# Swapping residues in a minibinder against a Fusarium protein

The target was a Fusarium protein, or possibly one domain of it, listed under the name "Chromosome 2, complete genome".

Target sequence: MSRQLISSEKFPPKPHNCPATKVPGLVFCAGQTATGEIKQATRTVLQNLKEVLELAGSSLEQVVKYNVYLADMKDFAAMNEVYIEFLPKPMPSRSCLQALPPGDGTVIEIECIAQA

Starting minibinder: GRPPTPREKELIREIVESVLEVFPKYEEWEDFEEDYADELHQGFRTQHPVAYEDFVEAQREAFEELKS

Folding the sequences together gives this model.
Amino acid sequence: MSRQLISSEKFPPKPHNCPATKVPGLVFCAGQTATGEIKQATRTVLQNLKEVLELAGSSLEQVVKYNVYLADMKDFAAMNEVYIEFLPKPMPSRSCLQALPPGDGTVIEIECIAQA
Amino acid sequence: GRPPTPREKELIREIVESVLEVFPKYEEWEDFEEDYADELHQGFRTQHPVAYEDFVEAQREAFEELKS
Repeated sequence: MSRQLISSEKFPPKPHNCPATKVPGLVFCAGQTATGEIKQATRTVLQNLKEVLELAGSSLEQVVKYNVYLADMKDFAAMNEVYIEFLPKPMPSRSCLQALPPGDGTVIEIECIAQA
Repeated sequence: GRPPTPREKELIREIVESVLEVFPKYEEWEDFEEDYADELHQGFRTQHPVAYEDFVEAQREAFEELKS
């Protein structure tokens, strides 16, 4: 059986990307991005990941790894405040890198891997 | 990695200051270091290749200055 591609009208597939891919035991979610003020952007991205995980039969409680990408590390504290408030405990593993181009308006991107 | 430039030290200070503003419970450097030093270095070094030891020292200096 091949891997299962997860998408919906709200989270449609692209020519180069799918919102999530499911294999036995695991779900791999593509990065979700947002522009604007960092706290609201973090909420938007985490909410979008929550919805994609639910489409895949998973949940935020089943995430085992997050990768967080920021345009500017000066936003780390504000992002982290929302991240800690939003996500269920216990927290899974995380990496956070300054890795986004500063000129396109995207302030944050988060991808994750979860159990399914 | 290498030591931070004066501009990079100021950026590190700004980051530490913002973390302490949002999470004011940190009274001792060792508690801040345990929770944040490695992750902040990992994030910062992609654009600013400061050596780990030098980054941690810059964080400590900023922390102690801000808490004094």

All structures and binding outcomes here are computational predictions, and none has been measured.

## V19P + Y36F + L40I

In the starting binder, Val19 rested against the target's Ala77. Tyr36 and Leu40 both lay against the target's Phe76, and Tyr36 also hydrogen-bonded to its Asn80.

The candidate was predicted to bind much more weakly and was discarded. It could not be placed reliably on the target. Proline may have disrupted the first helix, and phenylalanine lacks tyrosine's hydrogen-bonding hydroxyl, but the effects could not be separated.

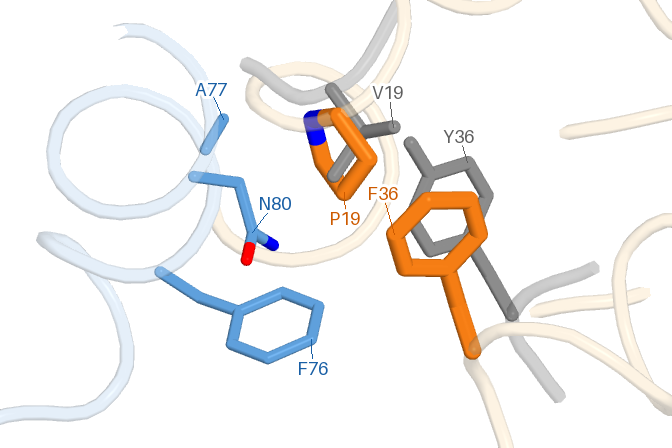
Y36F and V19P beside the target's Phe76, Ala77 and Asn80, with old side chains gray, new ones orange and target residues blue. Throughout, dashed lines are the polar contacts of just the one model drawn; the discussion ignores those that don't recur across predictions.

## V19L + Q42E + G43L

Val19 touched the target's Ala77, while Gln42 only grazed its Ser95, Cys96 and Leu97. Gly43, in the binder's second helix, made backbone hydrogen bonds to the target's Cys96 and Gln98.

Tighter binding was predicted, and this candidate became the parent sequence. Leu43 nestled among the target's Met73, Phe76, Cys96, Leu97 and Gln98, and Leu19 reached Phe76 as well as Ala77. Glu42 remained peripheral. The binder's Leu11, Phe44 and Gln47 gained contact with Met73, although some packing on the target's Lys74 and Leu97 was lost. Filling a largely hydrophobic hollow that glycine had left empty plausibly helped, though no swap was tested alone.

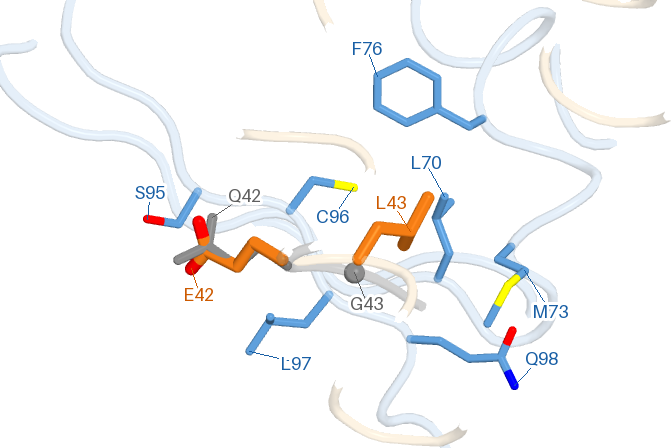
G43L and Q42E near the target's Met73, Phe76 and Ser95 to Gln98.

## R45S

Arg45, in the binder's second helix, had no lasting contact with the target.

With serine there, the binder was predicted to bind more tightly, so the swap joined the parent sequence. Ser45 made no lasting contact either, leaving the gain unexplained by the contacts.

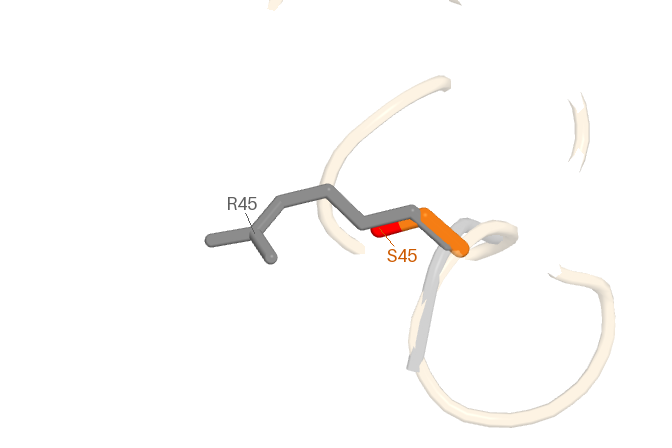
R45S, with no target residue near enough to draw.

## Y36N + L43M + Q47K

Tyr36 engaged the target's Phe76 and Asn80, Leu43 filled the hollow, and Gln47 lay against the target's Met73 and Gln98.

Predicted binding was far weaker, and the parent sequence stayed. Asn36 lost hold of the target, Met43 no longer reached Gln98, and Lys47 left Met73. The binder's Glu42 also lost a contact with the target's Leu97. Asparagine was probably too short to replace an aromatic ring, though any of these losses could have mattered.

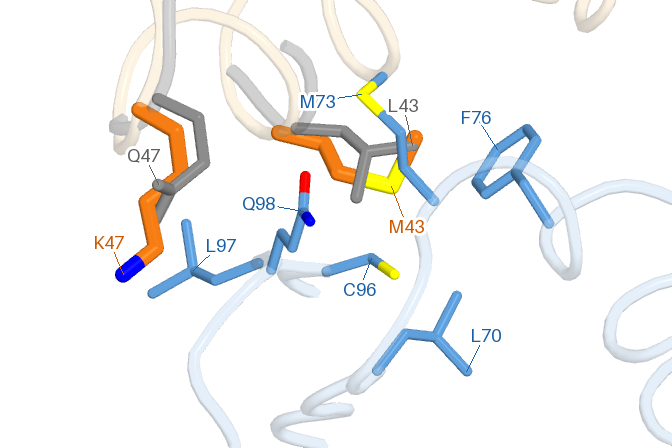
L43M and Q47K near the target's Met73, Phe76, Leu97 and Gln98.

## I15L + V22T + Q47E

In the binder's first helix, Ile15 touched the target's Met73, and Val22 its Ala77 and Glu81. Gln47 met the target's Met73 and Gln98.

The candidate was predicted to bind about as tightly as the parent sequence and was not kept. Leu15 preserved the Met73 contact, Thr22 retained only Glu81, and Glu47 traded its packing for a hydrogen bond to Gln98. These similarly sized replacements may each have been tolerated, or their effects may have cancelled.

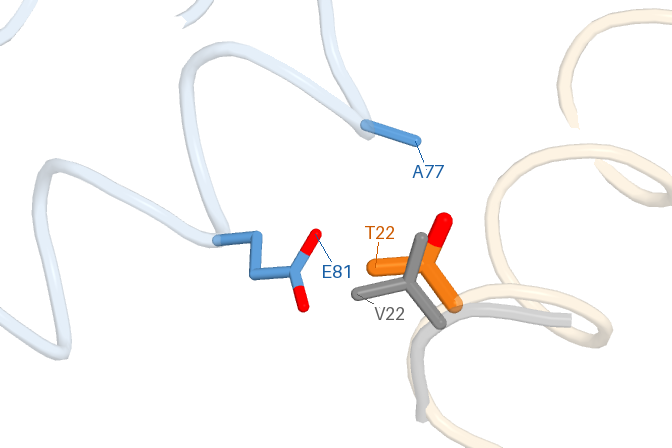
V22T beside the target's Ala77 and Glu81.

## Y36H + L43V + H48F

Tyr36 bridged the target's Phe76 and Asn80, and Leu43 occupied the neighboring hollow. His48, in a binder loop, brushed the target's Met73.

This combination was dropped, being predicted to bind much more weakly. No dependable binding position emerged. Histidine and valine are smaller than the residues they replaced and may have left gaps, while the part played by Phe48 was unknown.

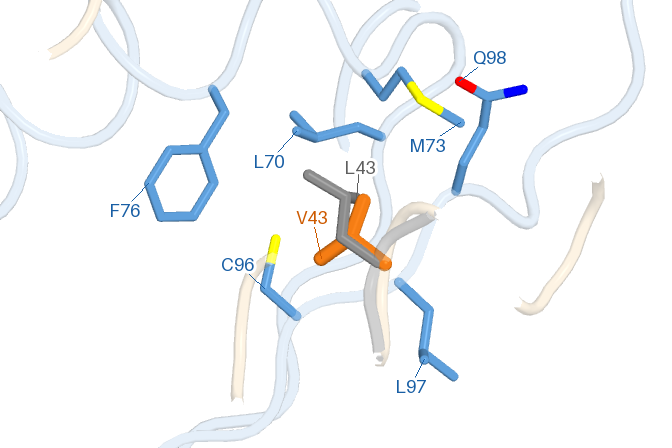
L43V laid onto the parent sequence's pose, near the target's Met73, Phe76 and Cys96 to Gln98.

## Q59M

Gln59 sat in the binder's third helix, without a steady target contact.

The swap left predicted binding essentially unchanged and was not carried forward. Met59 also stayed clear of the target, which probably explained the indifference. The binder's Glu14 regained contact with the target's Lys74, to no evident benefit.

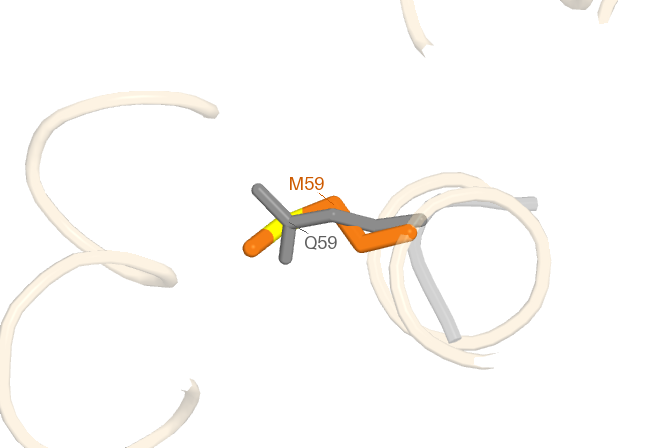
Q59M, with no target residue close enough to show.

## L11S + Y36S + L40I

The binder's Leu11 leaned on the target's Met73 and Lys74. Tyr36 and Leu40 covered the target's Phe76, with Tyr36 also bonding to Asn80.

Much weaker binding was predicted, and the parent sequence was retained. The complex could not be modelled with confidence. The serines removed nonpolar surface from both interface helices, a likely cost, and isoleucine's different branching may have added to it.

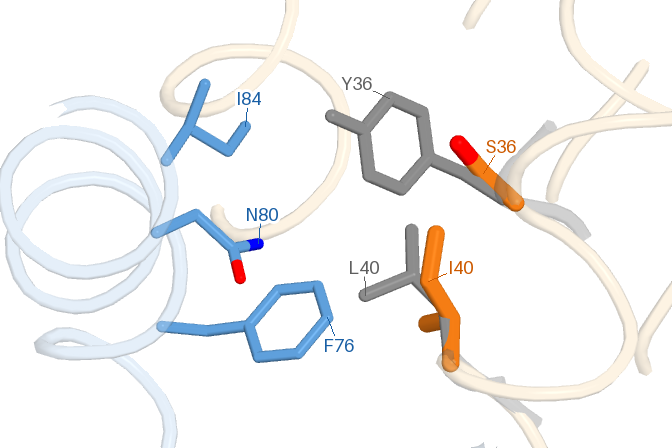
Y36S and L40I near the target's Phe76, Asn80 and Ile84.

## F23Y + E42R + L43G

Phe23, in a binder loop, packed against the target's Asn80, Glu81 and Ile84. Glu42 touched the target's Leu97, and Leu43 sat in the hollow.

The candidate was predicted to bind far more weakly and was set aside. Tyr23 hydrogen-bonded to Asn80 but lost phenylalanine's packing, while Arg42 stayed on Leu97. Gly43 made only a backbone hydrogen bond to the target's Gln98. The binder's Leu11, Phe44 and Gln47 all left the target's Met73, and its Arg7 approached the like-charged Lys74. The new hydrogen bonds apparently could not repay the lost packing.

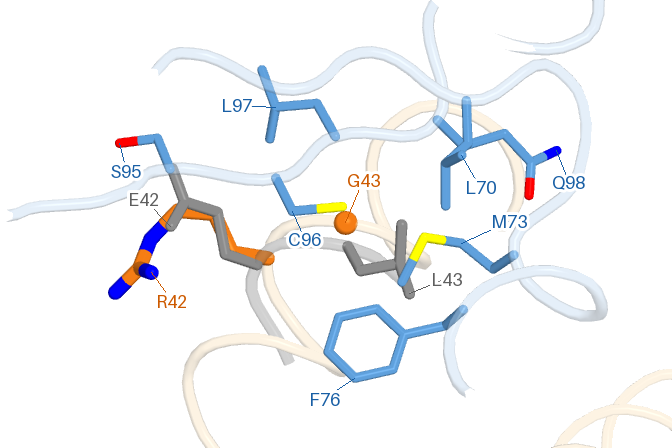
L43G and E42R near the target's Met73, Phe76 and Ser95 to Gln98.

## E39D + Q47R

The binder's Glu39 lay against the target's Phe76 and formed a salt bridge with its Arg94. Gln47 touched the target's Met73 and Gln98.

Predicted binding became much weaker, so neither swap was kept. The binder found no convincing position. Aspartate keeps the negative charge but may have been too short for Arg94, and arginine may have fitted poorly at position 47.

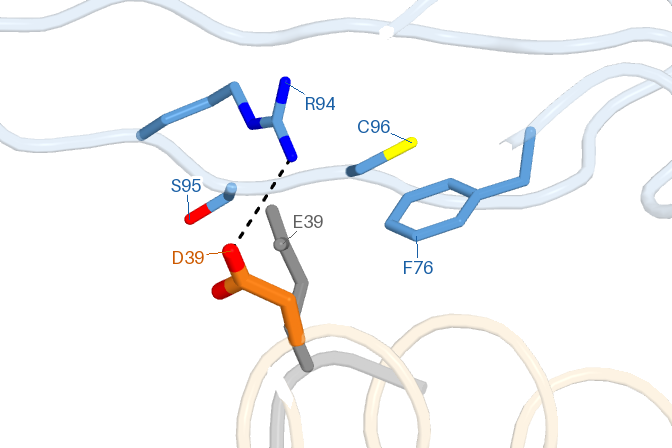
E39D beside the target's Phe76, Arg94, Ser95 and Cys96.

## E39I + F44Y

Glu39 paired with the target's Arg94 alongside Phe76, and Phe44 rested on the target's Met73.

This pair was predicted to bind much more weakly than the parent sequence, which remained in place. The bound arrangement was uncertain. Isoleucine cannot form a salt bridge, and tyrosine added a polar group to a nonpolar contact, so either could have been responsible.

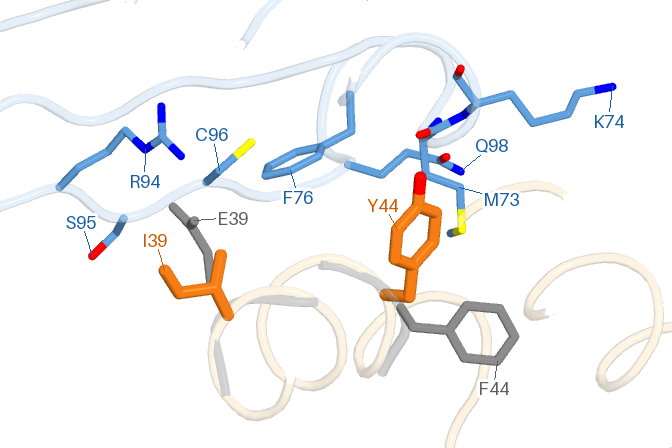
E39I and F44Y laid onto the parent sequence's pose, near the target's Met73, Phe76 and Arg94.

## L19V + E42Q + L43G

These swaps restored the starting residues while keeping Ser45. Leu19 had touched the target's Phe76 and Ala77, Glu42 its Leu97, and Leu43 the hollow.

The reversal was predicted to bind more weakly and was not adopted. Val19 and Gln42 kept their predecessors' contacts, but Gly43 offered only a backbone hydrogen bond to the target's Gln98. The binder's Leu11, Phe44 and Gln47 again left the target's Met73. That pattern suggested that Leu43 helped seat the surrounding residues, without proving it.

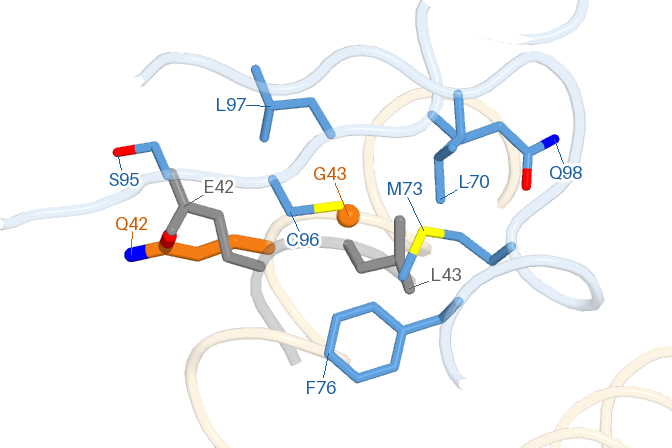
L43G and E42Q near the target's Met73, Phe76 and Ser95 to Gln98.

## H48R

His48, just past the binder's second helix, made only glancing contact with the target's Met73.

Arginine alone was enough to make predicted binding far weaker, and His48 stayed. Arg48 hydrogen-bonded to the target's Gln98, but the binder's Thr46 lost its bond to that residue's backbone, and Gln47 came away from Met73 and Gln98. The new interaction seemed to displace more useful ones.

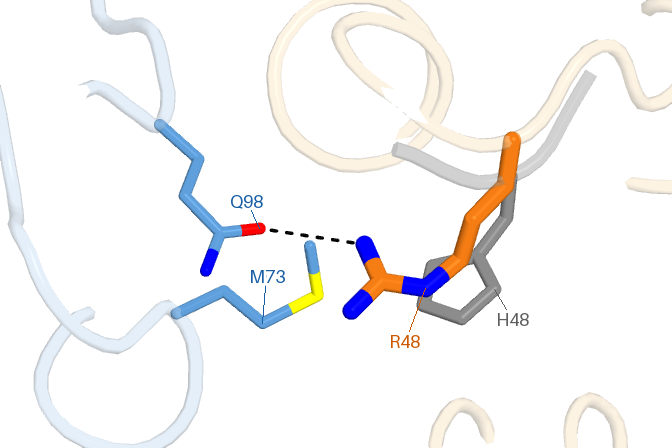
H48R beside the target's Met73 and Gln98.

## I15L + T46S

Ile15 touched the target's Met73. Thr46 lay against the target's Leu97 and hydrogen-bonded to the backbone of its Gln98.

This candidate was predicted to bind more tightly and became the parent sequence. Leu15 and Ser46 kept the same partners, so the contacts offered no clear explanation. Subtle changes in fit were possible, since both new residues lack the branching near the backbone that can strain a helix. I15L had appeared earlier in a neutral combination, but neither swap was isolated.

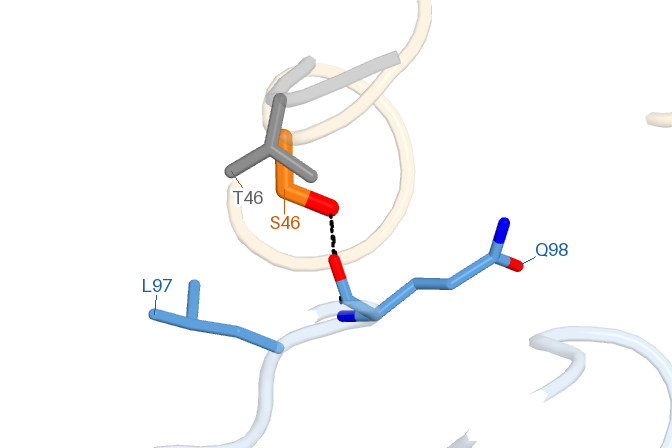
T46S beside the target's Leu97 and Gln98.

## L19E + S46N

Leu19 covered the target's Phe76 and Ala77, while Ser46 touched its Leu97 and bonded to the Gln98 backbone.

The prediction was for much weaker binding, and both swaps were dropped. Glu19 kept its packing and hydrogen-bonded to the target's Asn80, but the binder's Tyr36 lost its own bond there. Asn46 only skimmed Leu97 and Gln98. Placing a charge on a nonpolar patch and losing established hydrogen bonds were both plausible costs.

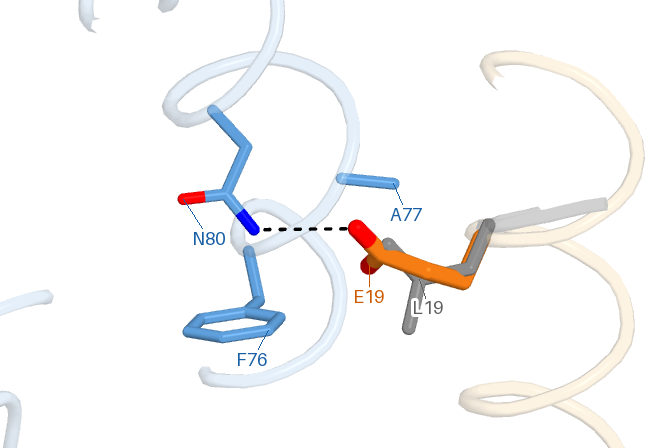
L19E near the target's Phe76, Ala77 and Asn80.

## S18F + Q47K

The binder's Ser18 grazed the target's Ala77. Gln47 lay against the target's Met73 and Gln98, and by now also hydrogen-bonded to the Gln98 backbone.

The parent sequence was kept, as this candidate was predicted to bind far more weakly. No trustworthy complex was obtained. Phenylalanine may have crowded Ala77, and lysine may have been a poor substitute for glutamine's neutral amide.

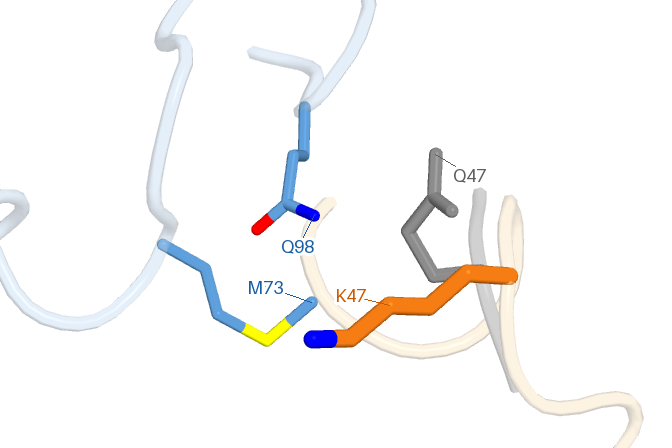
Q47K laid onto the parent sequence's pose, beside the target's Met73 and Gln98.

## E42F

The binder's Glu42 touched the target's Leu97 at the edge of the interface.

With phenylalanine, the binder was predicted to bind more weakly, so Glu42 remained. Phe42 reached the target's Cys96 as well as Leu97, but the binder's Ser46 lost its contact with Leu97. The ring may have crowded out its neighbor.

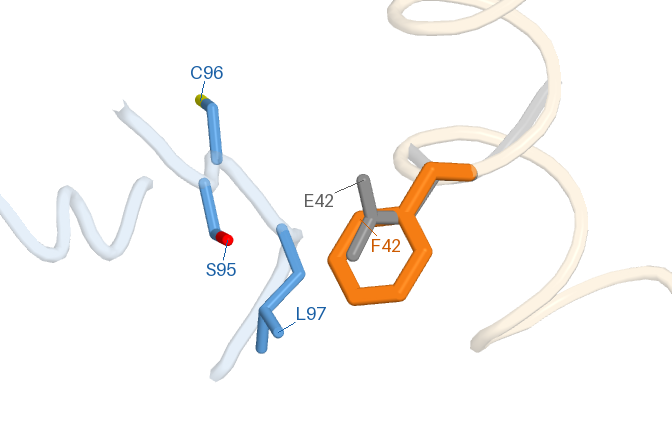
E42F beside the target's Ser95, Cys96 and Leu97.

## L19W + E42W + L43W

Leu19 sat on the target's Phe76 and Ala77, Glu42 on its Leu97, and Leu43 in the hollow between Met73, Phe76 and Cys96 to Gln98.

Far weaker binding was predicted, leaving the parent sequence unchanged. The candidate had no reliable placement. Together, the tryptophans were probably too bulky for the surfaces to meet.

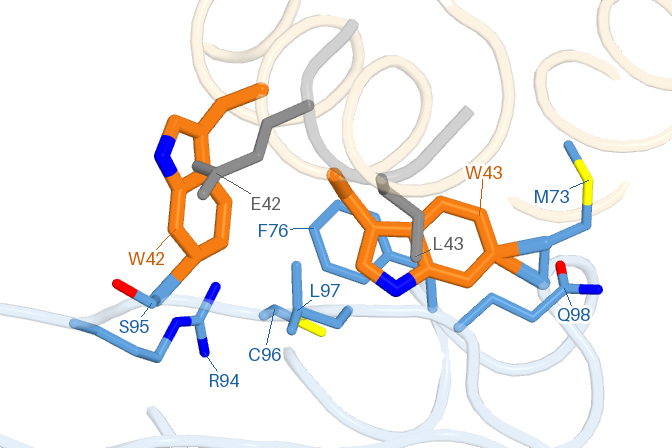
L43W and E42W near the target's Met73, Phe76 and Arg94 to Gln98.

## The resulting design

The best design carried I15L + V19L + Q42E + G43L + R45S + T46S. It had a confidently modelled interface and was predicted to bind much more tightly than the starting minibinder.

Final sequence: GRPPTPREKELIRELVESLLEVFPKYEEWEDFEEDYADELHELFSSQHPVAYEDFVEAQREAFEELKS

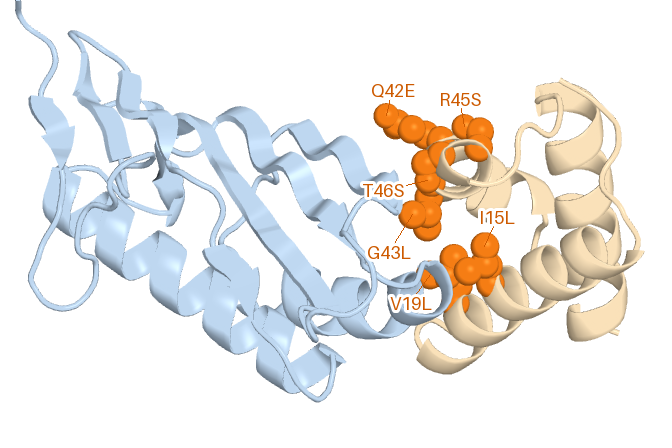
The whole final complex, with the target pale blue, the binder pale orange and side chains that differ from the start as orange spheres.

## What this target wants from a binder

The predictions favored closely fitting hydrophobic side chains around the target's Met73, Phe76 and Ala77. The binder's Leu43 filled the central hollow, supported by Leu11, Leu15 and Phe44 on Met73, and by Leu19 and Leu40 on Phe76. Val22 and Phe23 extended this surface toward the target's Glu81 and Ile84.

Around that core, they favored polar groups with the right reach: the binder's Tyr36 for the target's Asn80, Glu39 for Arg94, and Ser46 and Gln47 for the Gln98 backbone. Serine was also preferred to arginine at binder position 45, for no visible reason.

Single swaps argued against arginine at binder position 48 and phenylalanine at 42, where each new contact came at a neighbor's expense. Less directly, combined swaps argued against replacing Tyr36, Glu39 or Leu43, putting a positive charge at 47, or placing proline, glutamate or tryptophan at 19.